How does an antibody grip a largely helical surface where charged side chains lie among hydrophobic ones? Burying a charge costs it its water, so a binder must offer polar partners while still fitting closely against the nonpolar parts. Our target is a DUF222 domain-containing protein from Streptomycetaceae.

Target sequence: MNLTEALDKAVAALKAPLEPTDREQGWTDDLRREIQEEISVHRSALRRHGPWLASYVRPRLGEWMAREGVQPGRLHAVVMDAQTRLADARA

Starting antibody Fv: VH: EVQLVQSGAEVKKPGSSVKVSCKASGGIFILHEISWVRQAPGQGLEWMGGIRPILDQINYAQKFQGRVTITADESTSTAYMELSSLRSEDTAVYYCARPGTLFTGEGTSWGQGTLVTVSS VL: NFMLTQPHSVSESPGKTVTISCTRSSGDIDDYKVYWYQQRPGSAPTTVIYRRKYRASGVPDRFSGSIDSSSNSASLTISGLKTEDEADYYCQSNDRDIGVAVFGGGTKLTVL

Predicted complex (target, then binder):
């Protein structure tokens, strides 16, 4: 799965309504939408301005999920995969 | 650390339009959301709308739909709010504001405000 | 759309604690972010609390934000009140699904 596919997967997962297990893991509608928007920003930066501009956008998604008390699970995994690939693309 | 500097005060007649500018510095402009908030004399804060240029996303408060136009110019790092068909009750201080994002972790940055006076 | 309701004014003595409420008219407040702003006369607002409970840079730890799910409300609590805390305070919340933000009506805090 390339970077674009990983970002699209994360956006799609976060746009869907939260499952009960997502809420048990600490997700709220505001958090999923805010993270979805941040991933969309990174995706748009890559499309409009190329990799060099996207390299200035430091993803902090894991840090914020931890601050909000989000536990490992399906959405956490999808977001962390997107962040890892964004970080690798900046290197 | 984003700084927002707005255009100067304006005096307008009823029925005219006003366009307020908000120049951002200290960040990558296209990545930000810029909101517009007004405050009539002695009154509270009222959200008018906002723009996220990189997402091509513009939203307006229902009250201002059809009278307000929000735009952004990436080349000058400047957002604009234009309010048409001005009335005396549009007399207010108009603020631009930039909410923090998850990647910055900061709160909202506010412009200094622009007084728009509508009088005959 | 939704509304945010704040008390018009609150007052308390220096050194005491005050709580300013912000009640959301519809939608579960747990699903939305809440900001708190301070505004002194003649000045632009400044952020006190963002995303419900996080203090903005430079804000003293005697300011705190909280959520009460049962009353569908947010609260700003200021302990150890100082005279410089006298200001107007606004809550703000949003609905990202429909792209709107709303301010509360504002609360004038008097420190006597």
């Amino acid at each position: 799965m390339n970077l674009t596919e990983a970002l699209d997967k994360a956006v799609a997962a976060l746009k869907a309504p939260l499952e009960p297990t997502d809420r048990e893991q600490g997700w709220t509608d505001d958090l999923r939408r805010e993270i979805q928007e941040e991933i969309s920003v990174h995706r748009s930066a890559l499309r409009r301005h190329g990799p060099w501009l996207a390299s200035y956008v430091r993803p902090r998604l894991g840090e914020w999920m931890a601050r909000e008390g989000v536990q490992p699970g399906r959405l956490h995994a999808v977001v962390m995969d997107a962040q890892t690939r964004l970080a690798d693309a900046r290197a | 650390e984003v700084q927002l500097v707005q255009s100067g005060a304006e005096v307008k007649k009823p029925g005219s339009s006003v366009k307020v500018s908000c120049k951002a510095s200290g960040g990558i402009f296209i990545l930000h959301e810029i909101s517009w908030v007004r405050q009539a004399p002695g009154q509270g804060l009222e959200w008018m709308g906002g723009i996220r240029p990189i997402l091509d996303q513009i939203n307006y408060a229902q009250k201002f739909q059809g009278r307000v136009t929000i735009t952004a110019d990436e080349s000058t790092s400047t957002a604009y709010m234009e309010l048409s068909s001005l009335r005396s009750e549009d007399t207010a201080v108009y603020y631009c504001a930039r909410p923090g994002t998850l990647f910055t972790g900061e709160g909202t940055s506010w412009g200094q405000g622009t007084l728009v006076t509508v009088s005959s | 759309n939704f509304m945010l309701t704040q008390p018009h004014s609150v007052s308390e003595s220096p050194g005491k604690t005050v709580t300013i409420s912000c009640t959301r008219s519809s939608g579960d407040i747990d699903d939305y972010k809440v900001y708190w702003y301070q505004q002194r006369p003649g000045s632009a607002p400044t952020t006190v609390i963002y995303r419900r409970k996080y203090r903005a840079s430079g804000v003293p730890d005697r300011f705190s934000g909280s959520i009460d799910s049962s009353s569908n409300s947010a609260s700003l609590t200021i302990s150890g009140l100082k005279t410089e805390d006298e200001a107007d305070y606004y809550c703000q919340s949003n609905d990202r699904d429909i792209g709107v933000a709303v301010f509360g009506g504002g609360t004038k805090l008097t420190v006597l």

All structures and outcomes here come from computational prediction and assessment of the interface, not from measurement. Numbering is sequential along each chain. Binder residues carry VH or VL, and unlabelled residues belong to the target. Each design is made from and compared with the incumbent, the best design so far.

The first design changes VL D to W at position 31, Y to K at 32 and K to H at 33, and it scores below the start. VL D31 forms a salt bridge with R23 and backbone hydrogen bonds around D29 and D30, whereas tryptophan simply rests against T28. VL H33 reduces a salt bridge with E34 to a hydrogen bond. Lost charge pairing is a likely cost.

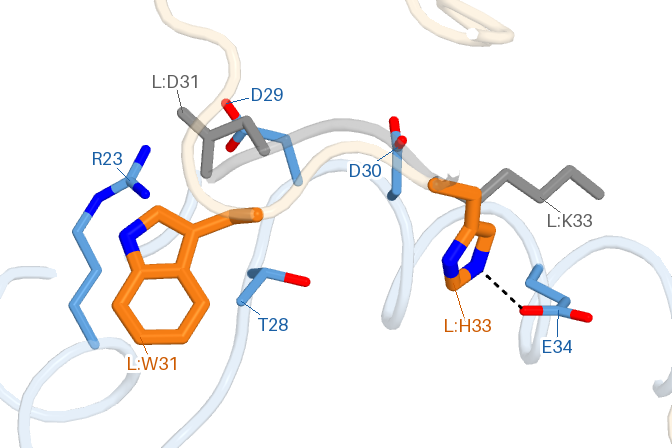
VL D to W at 31 and K to H at 33 near R23, D29 and E34, with old side chains gray, new ones orange and target residues blue. Each close-up shows one of several predicted models, with close polar atoms joined by dashes; the description keeps to bonds found in a majority of the models.

Changing VH L to P at position 102 and T to Y at 104 is favored by the calculation. Proline keeps only W64 of leucine's partners, but where threonine grazes R60, tyrosine hydrogen-bonds to H42 and lies against V57 and R58. The ring's reach plausibly outweighs the loss, although neither change is tested alone. This becomes the incumbent.

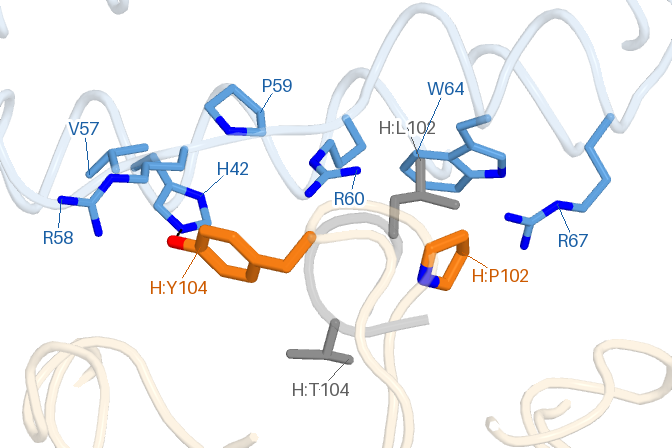
VH L to P at 102 and T to Y at 104, with H42, V57, R58 and W64.

VH F to L at position 103, on its own, scores below the incumbent. Phenylalanine sits among E38, H42, P59, L61 and W64, its backbone hydrogen-bonded to that of R60. Leucine gives up P59, W64 and that bond, suggesting that hydrophobicity without the broad ring is insufficient.

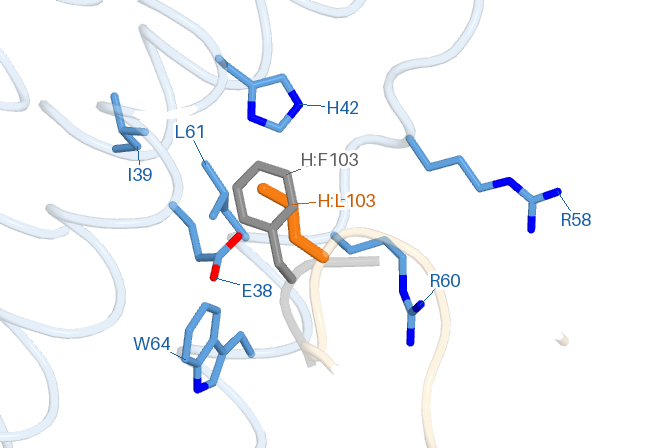
VH F to L at 103, with E38, H42, R60, L61 and W64.

Pairing VH F to I at position 103 with VL Y to L at 54 scores far below the incumbent. Isoleucine reaches only R60 and W64, and neighboring VH Y104 loses H42. VL Y54 lies against R67 and hydrogen-bonds to E68, a bond that leucine's side chain cannot make. Both chains probably contribute to the drop.

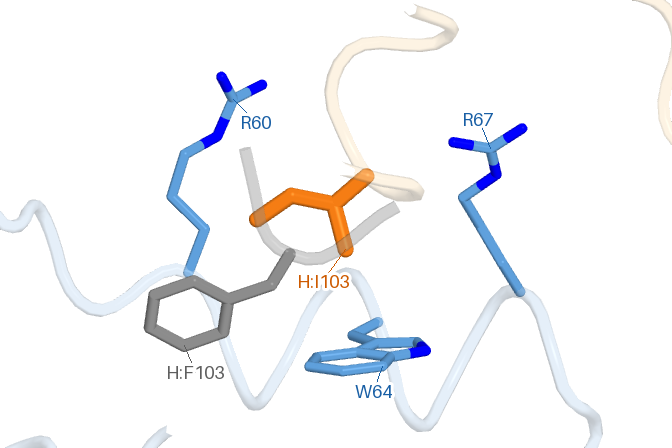
VH F to I at 103 near R60 and W64, with the old binder laid onto the new pose.

The next design combines VH I to L at position 30 with VL K to R at 53 and Y to S at 54, and the calculation disfavors it. VH L30 preserves the contact with H49. However, the salt bridge from VL K53 and the hydrogen bond from VL Y54, both to E68, disappear, and the replacements merely brush R67. Conserving a charge need not conserve its pairing.

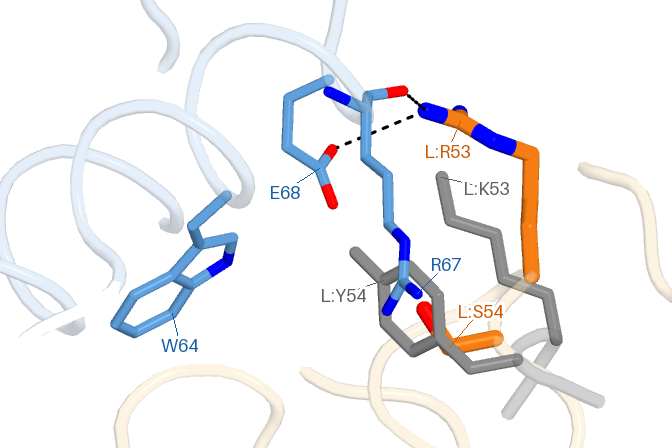
VL K to R at 53 and Y to S at 54, with W64, R67 and E68.

VH P to L at position 102 with VL Y to H at 54 scores below the incumbent. Leucine adds contact with E34, while histidine keeps the bond to E68 but leaves R67. The pose shifts, and VH F103 loses H42 and P59, so the cost cannot be assigned to either change.

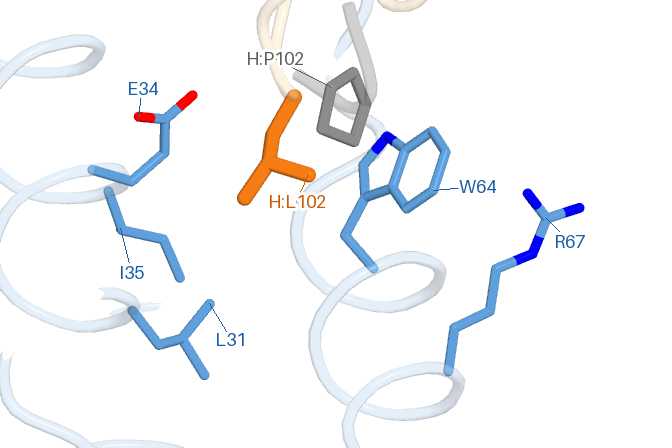
VH P to L at 102, with E34, I35 and W64.

Together, VH L to I at position 31, VH F to M at 103 and VL Y to S at framework position 50 are disfavored. VH I31 trades L53 and V57 for V41, methionine misses E38 and H42, and VH Y104 also leaves H42. Since VL Y50 hardly meets the target, the VH losses seem the likelier cause.

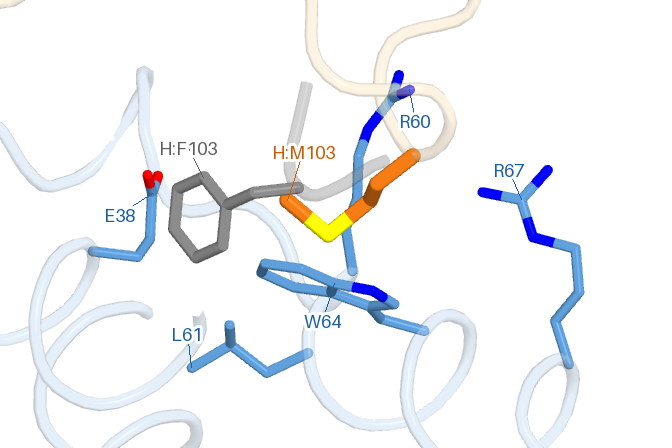
VH F to M at 103 near E38, R60, L61 and W64, with the old binder overlaid on the new pose.

With VH L to F at position 55 and VL Y to Q at 54, the design scores far below the incumbent. Phenylalanine extends from V41 to S40 and S44, but glutamine loses tyrosine's hold on R67 and E68. The binder shifts, breaking the salt bridge from VH R52 to E38. A local gain can accompany wider losses.

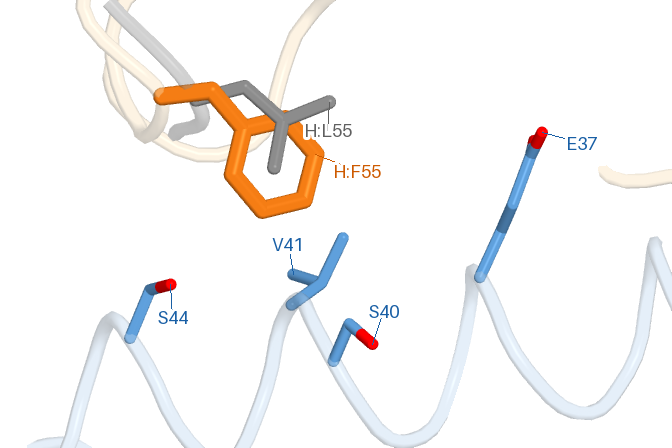
VH L to F at 55 near S40, V41 and S44, with the old binder overlaid on the new pose.

Now change VH P to M at position 102, F to A at 103 and Y to S at 104. The result scores below the incumbent. Methionine still meets W64, but the pose moves and neither small residue makes a lasting contact. Presumably they cannot fill the space that the rings occupy around H42.

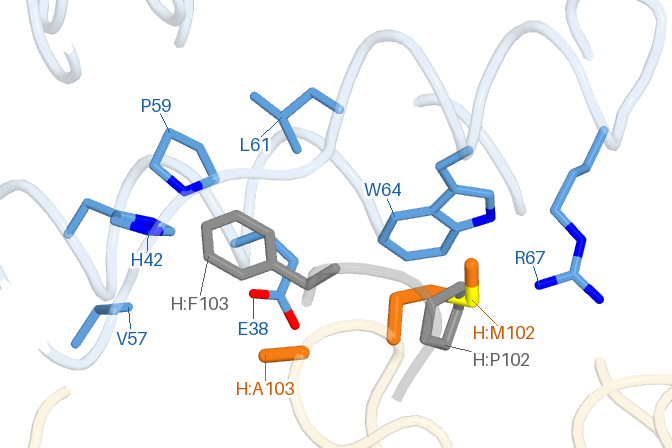
VH P to M at 102 and F to A at 103, with E38, H42, P59 and W64.

The calculation disfavors VH F to V at position 103 combined with Y to S at 104. In a shifted pose, valine touches only R60 and W64, and serine finds no stable partner. Again, neither position covers H42.

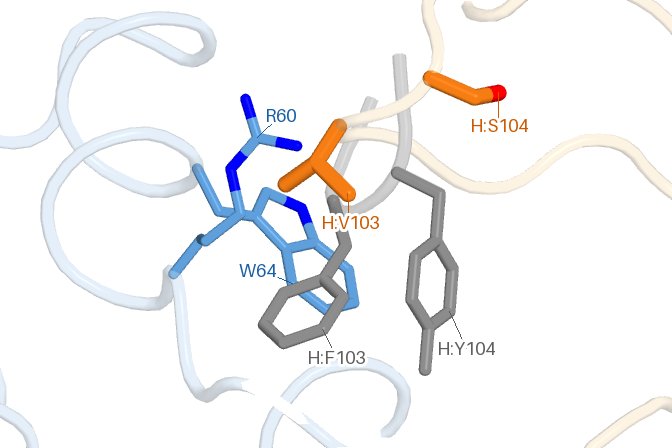
VH F to V at 103 and Y to S at 104 near R60 and W64, with the old binder overlaid on the new pose.

VH I to T at position 30 plus Y to T at 104 scores far below the incumbent. VH T30 lets go of H49, while VH T104 loses H42 and V57 and only skims R58 and R60. Giving up packing in separate loops may explain the size of the fall.

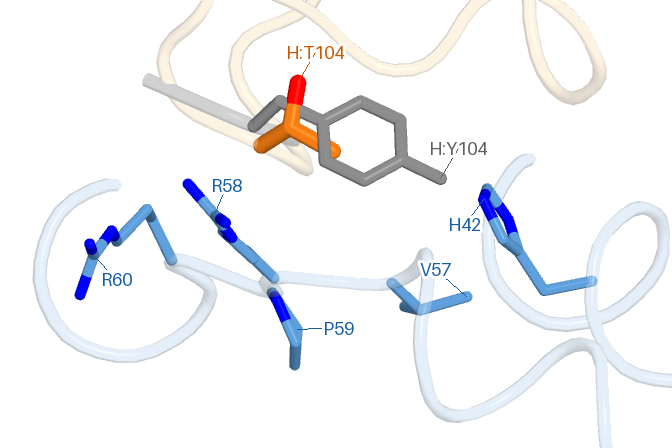
VH Y to T at 104, with H42, V57, R58 and R60.

VH R to Y at position 52 plus Y to T at 104 is disfavored. A salt bridge to E38 gives way to packing against V41, threonine again falls short of H42, and VH F103 loses its backbone bond to R60. The new packing apparently does not repay these losses.

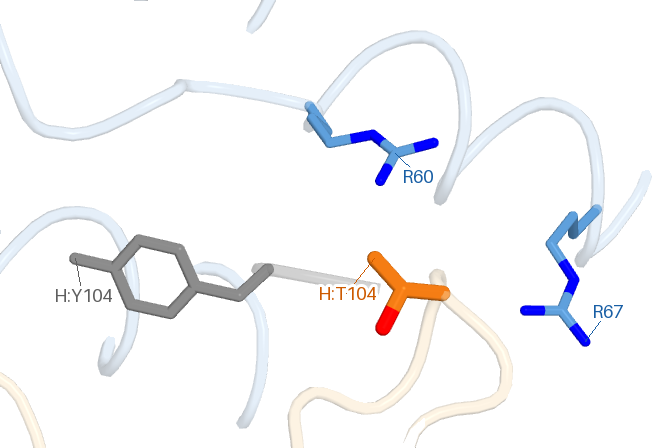
VH Y to T at 104 near R60 and R67, with the old binder overlaid on the new pose.

Alone, VL K to N at position 33 scores about level with the incumbent and is not kept. Lysine has no persistent contact in this background, whereas asparagine makes a backbone hydrogen bond with D30 and also bonds to E34. Meanwhile VH F103 loses H42 and P59, which may cancel the gain.

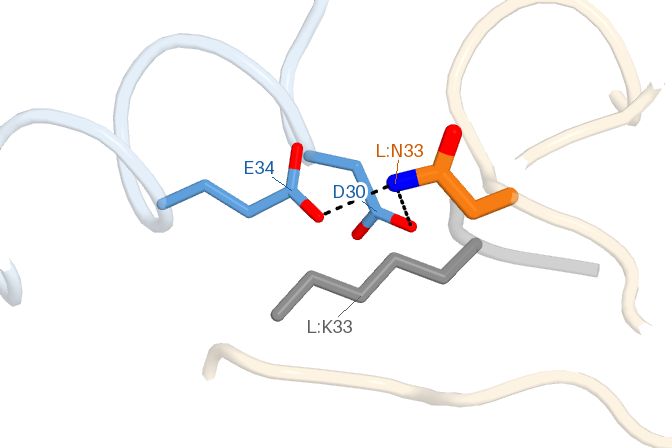
VL K to N at 33 near D30 and E34, with the old binder overlaid on the new pose.

Consider VH Q to R at position 57, VH P to L at 102 and VL R to Y at 96. This design scores above the incumbent and replaces it. Neither VH Q57 nor VL R96 holds the target steadily beforehand. Now VH R57 forms a salt bridge with E37, and VL Y96 hydrogen-bonds to D30 and leans on R33. VH L102 reaches beyond W64 to E34 and I35. Better coverage of this acidic stretch plausibly offsets the lost bond from VH Y104 to H42, though no single change can take the credit.

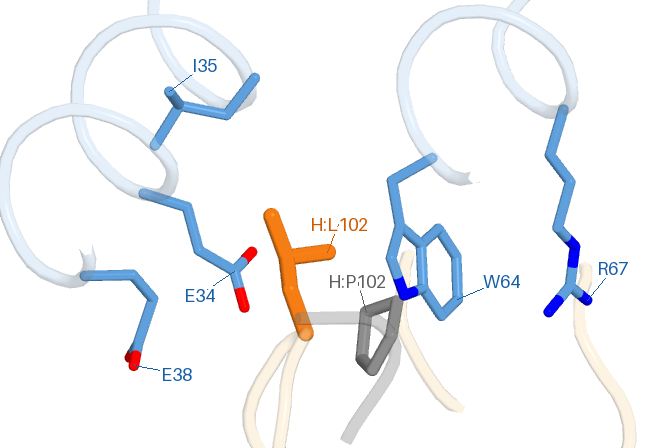
VH P to L at 102, with E34, I35, E38 and W64.

VH Y to S at position 104, with VL K to S at 33 and Y to D at 96, scores below the new incumbent. VH S104 loses V57, while VL S33 retains the backbone bond with D30. VL D96 still touches R33 but abandons D30, an unsuitable partner for another carboxylate.

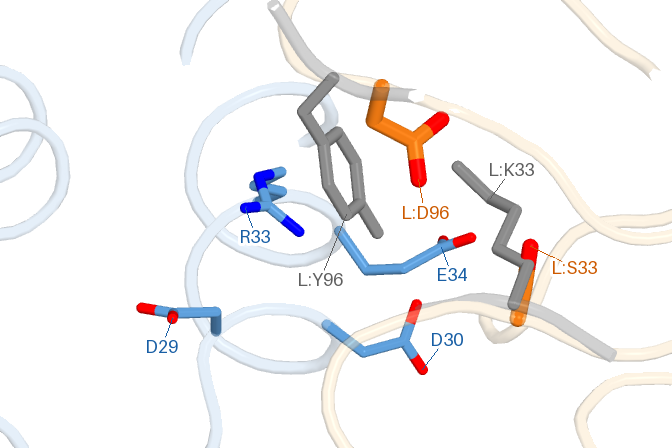
VL K to S at 33 and Y to D at 96, with D30, R33 and E34.

VL K to N at position 33, made alone on this incumbent, is favored by the calculation and kept. Asparagine preserves the backbone bond with D30 and adds a hydrogen bond to E34. VL Y35 also bonds to E34 and VL Y32 settles against D30, although VL R51 and VL R52 lose salt bridges to D30. The same change is neutral in the earlier background, so its value appears to depend on its surroundings.

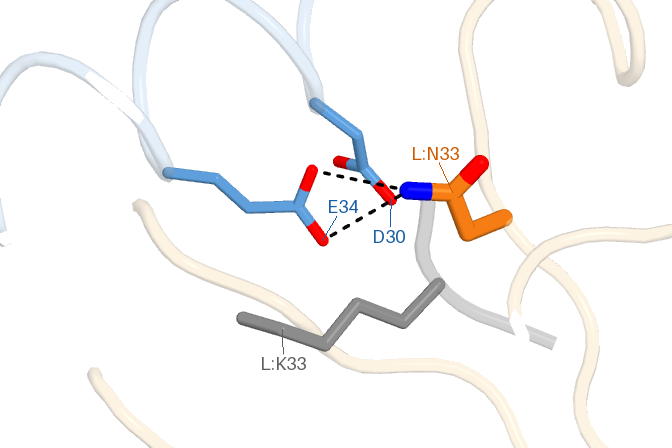
VL K to N at 33, with D30 and E34.

This last design is the best of the series, scoring far above the start with a confidently predicted interface. It differs from the start by VH R57, VH Y104, VL N33 and VL Y96.

Final sequence: VH: EVQLVQSGAEVKKPGSSVKVSCKASGGIFILHEISWVRQAPGQGLEWMGGIRPILDRINYAQKFQGRVTITADESTSTAYMELSSLRSEDTAVYYCARPGTLFYGEGTSWGQGTLVTVSS VL: NFMLTQPHSVSESPGKTVTISCTRSSGDIDDYNVYWYQQRPGSAPTTVIYRRKYRASGVPDRFSGSIDSSSNSASLTISGLKTEDEADYYCQSNDYDIGVAVFGGGTKLTVL

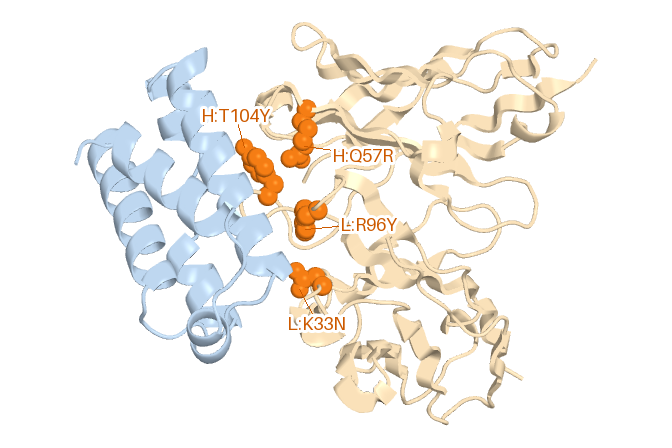
The whole final complex, with the target pale blue, the binder pale orange and side chains that differ from the start as orange spheres.

What does this target want? The predictions favor hydrophobic side chains in the VH loops: VH L102 against I35 and W64, VH F103 against E38 and H42, VH I54 and VH L55 around V41, and VH I28, VH I30 and VH L31 along the stretch from H49 to V57. They also favor designs with tyrosine at VH 104, though the final contacts do not explain why.

Around that packing, they favor partners for the target's charges. VH R52 and VH R57 pair with E37, VL R51 with E34 and E68, and the acidic VH D56, VL D31 and VL D97 with R48, R23 and R33, respectively. Neutral hydrogen bonders also serve, with VL N33 and VL Y96 near D30 and E34, and VL Y54 at E68.

Above all, the predictions argue against losing the rings at VH 103, VH 104 and VL 54. Every design that replaces one of these residues scores below its incumbent, although only VH 103 is tested in isolation.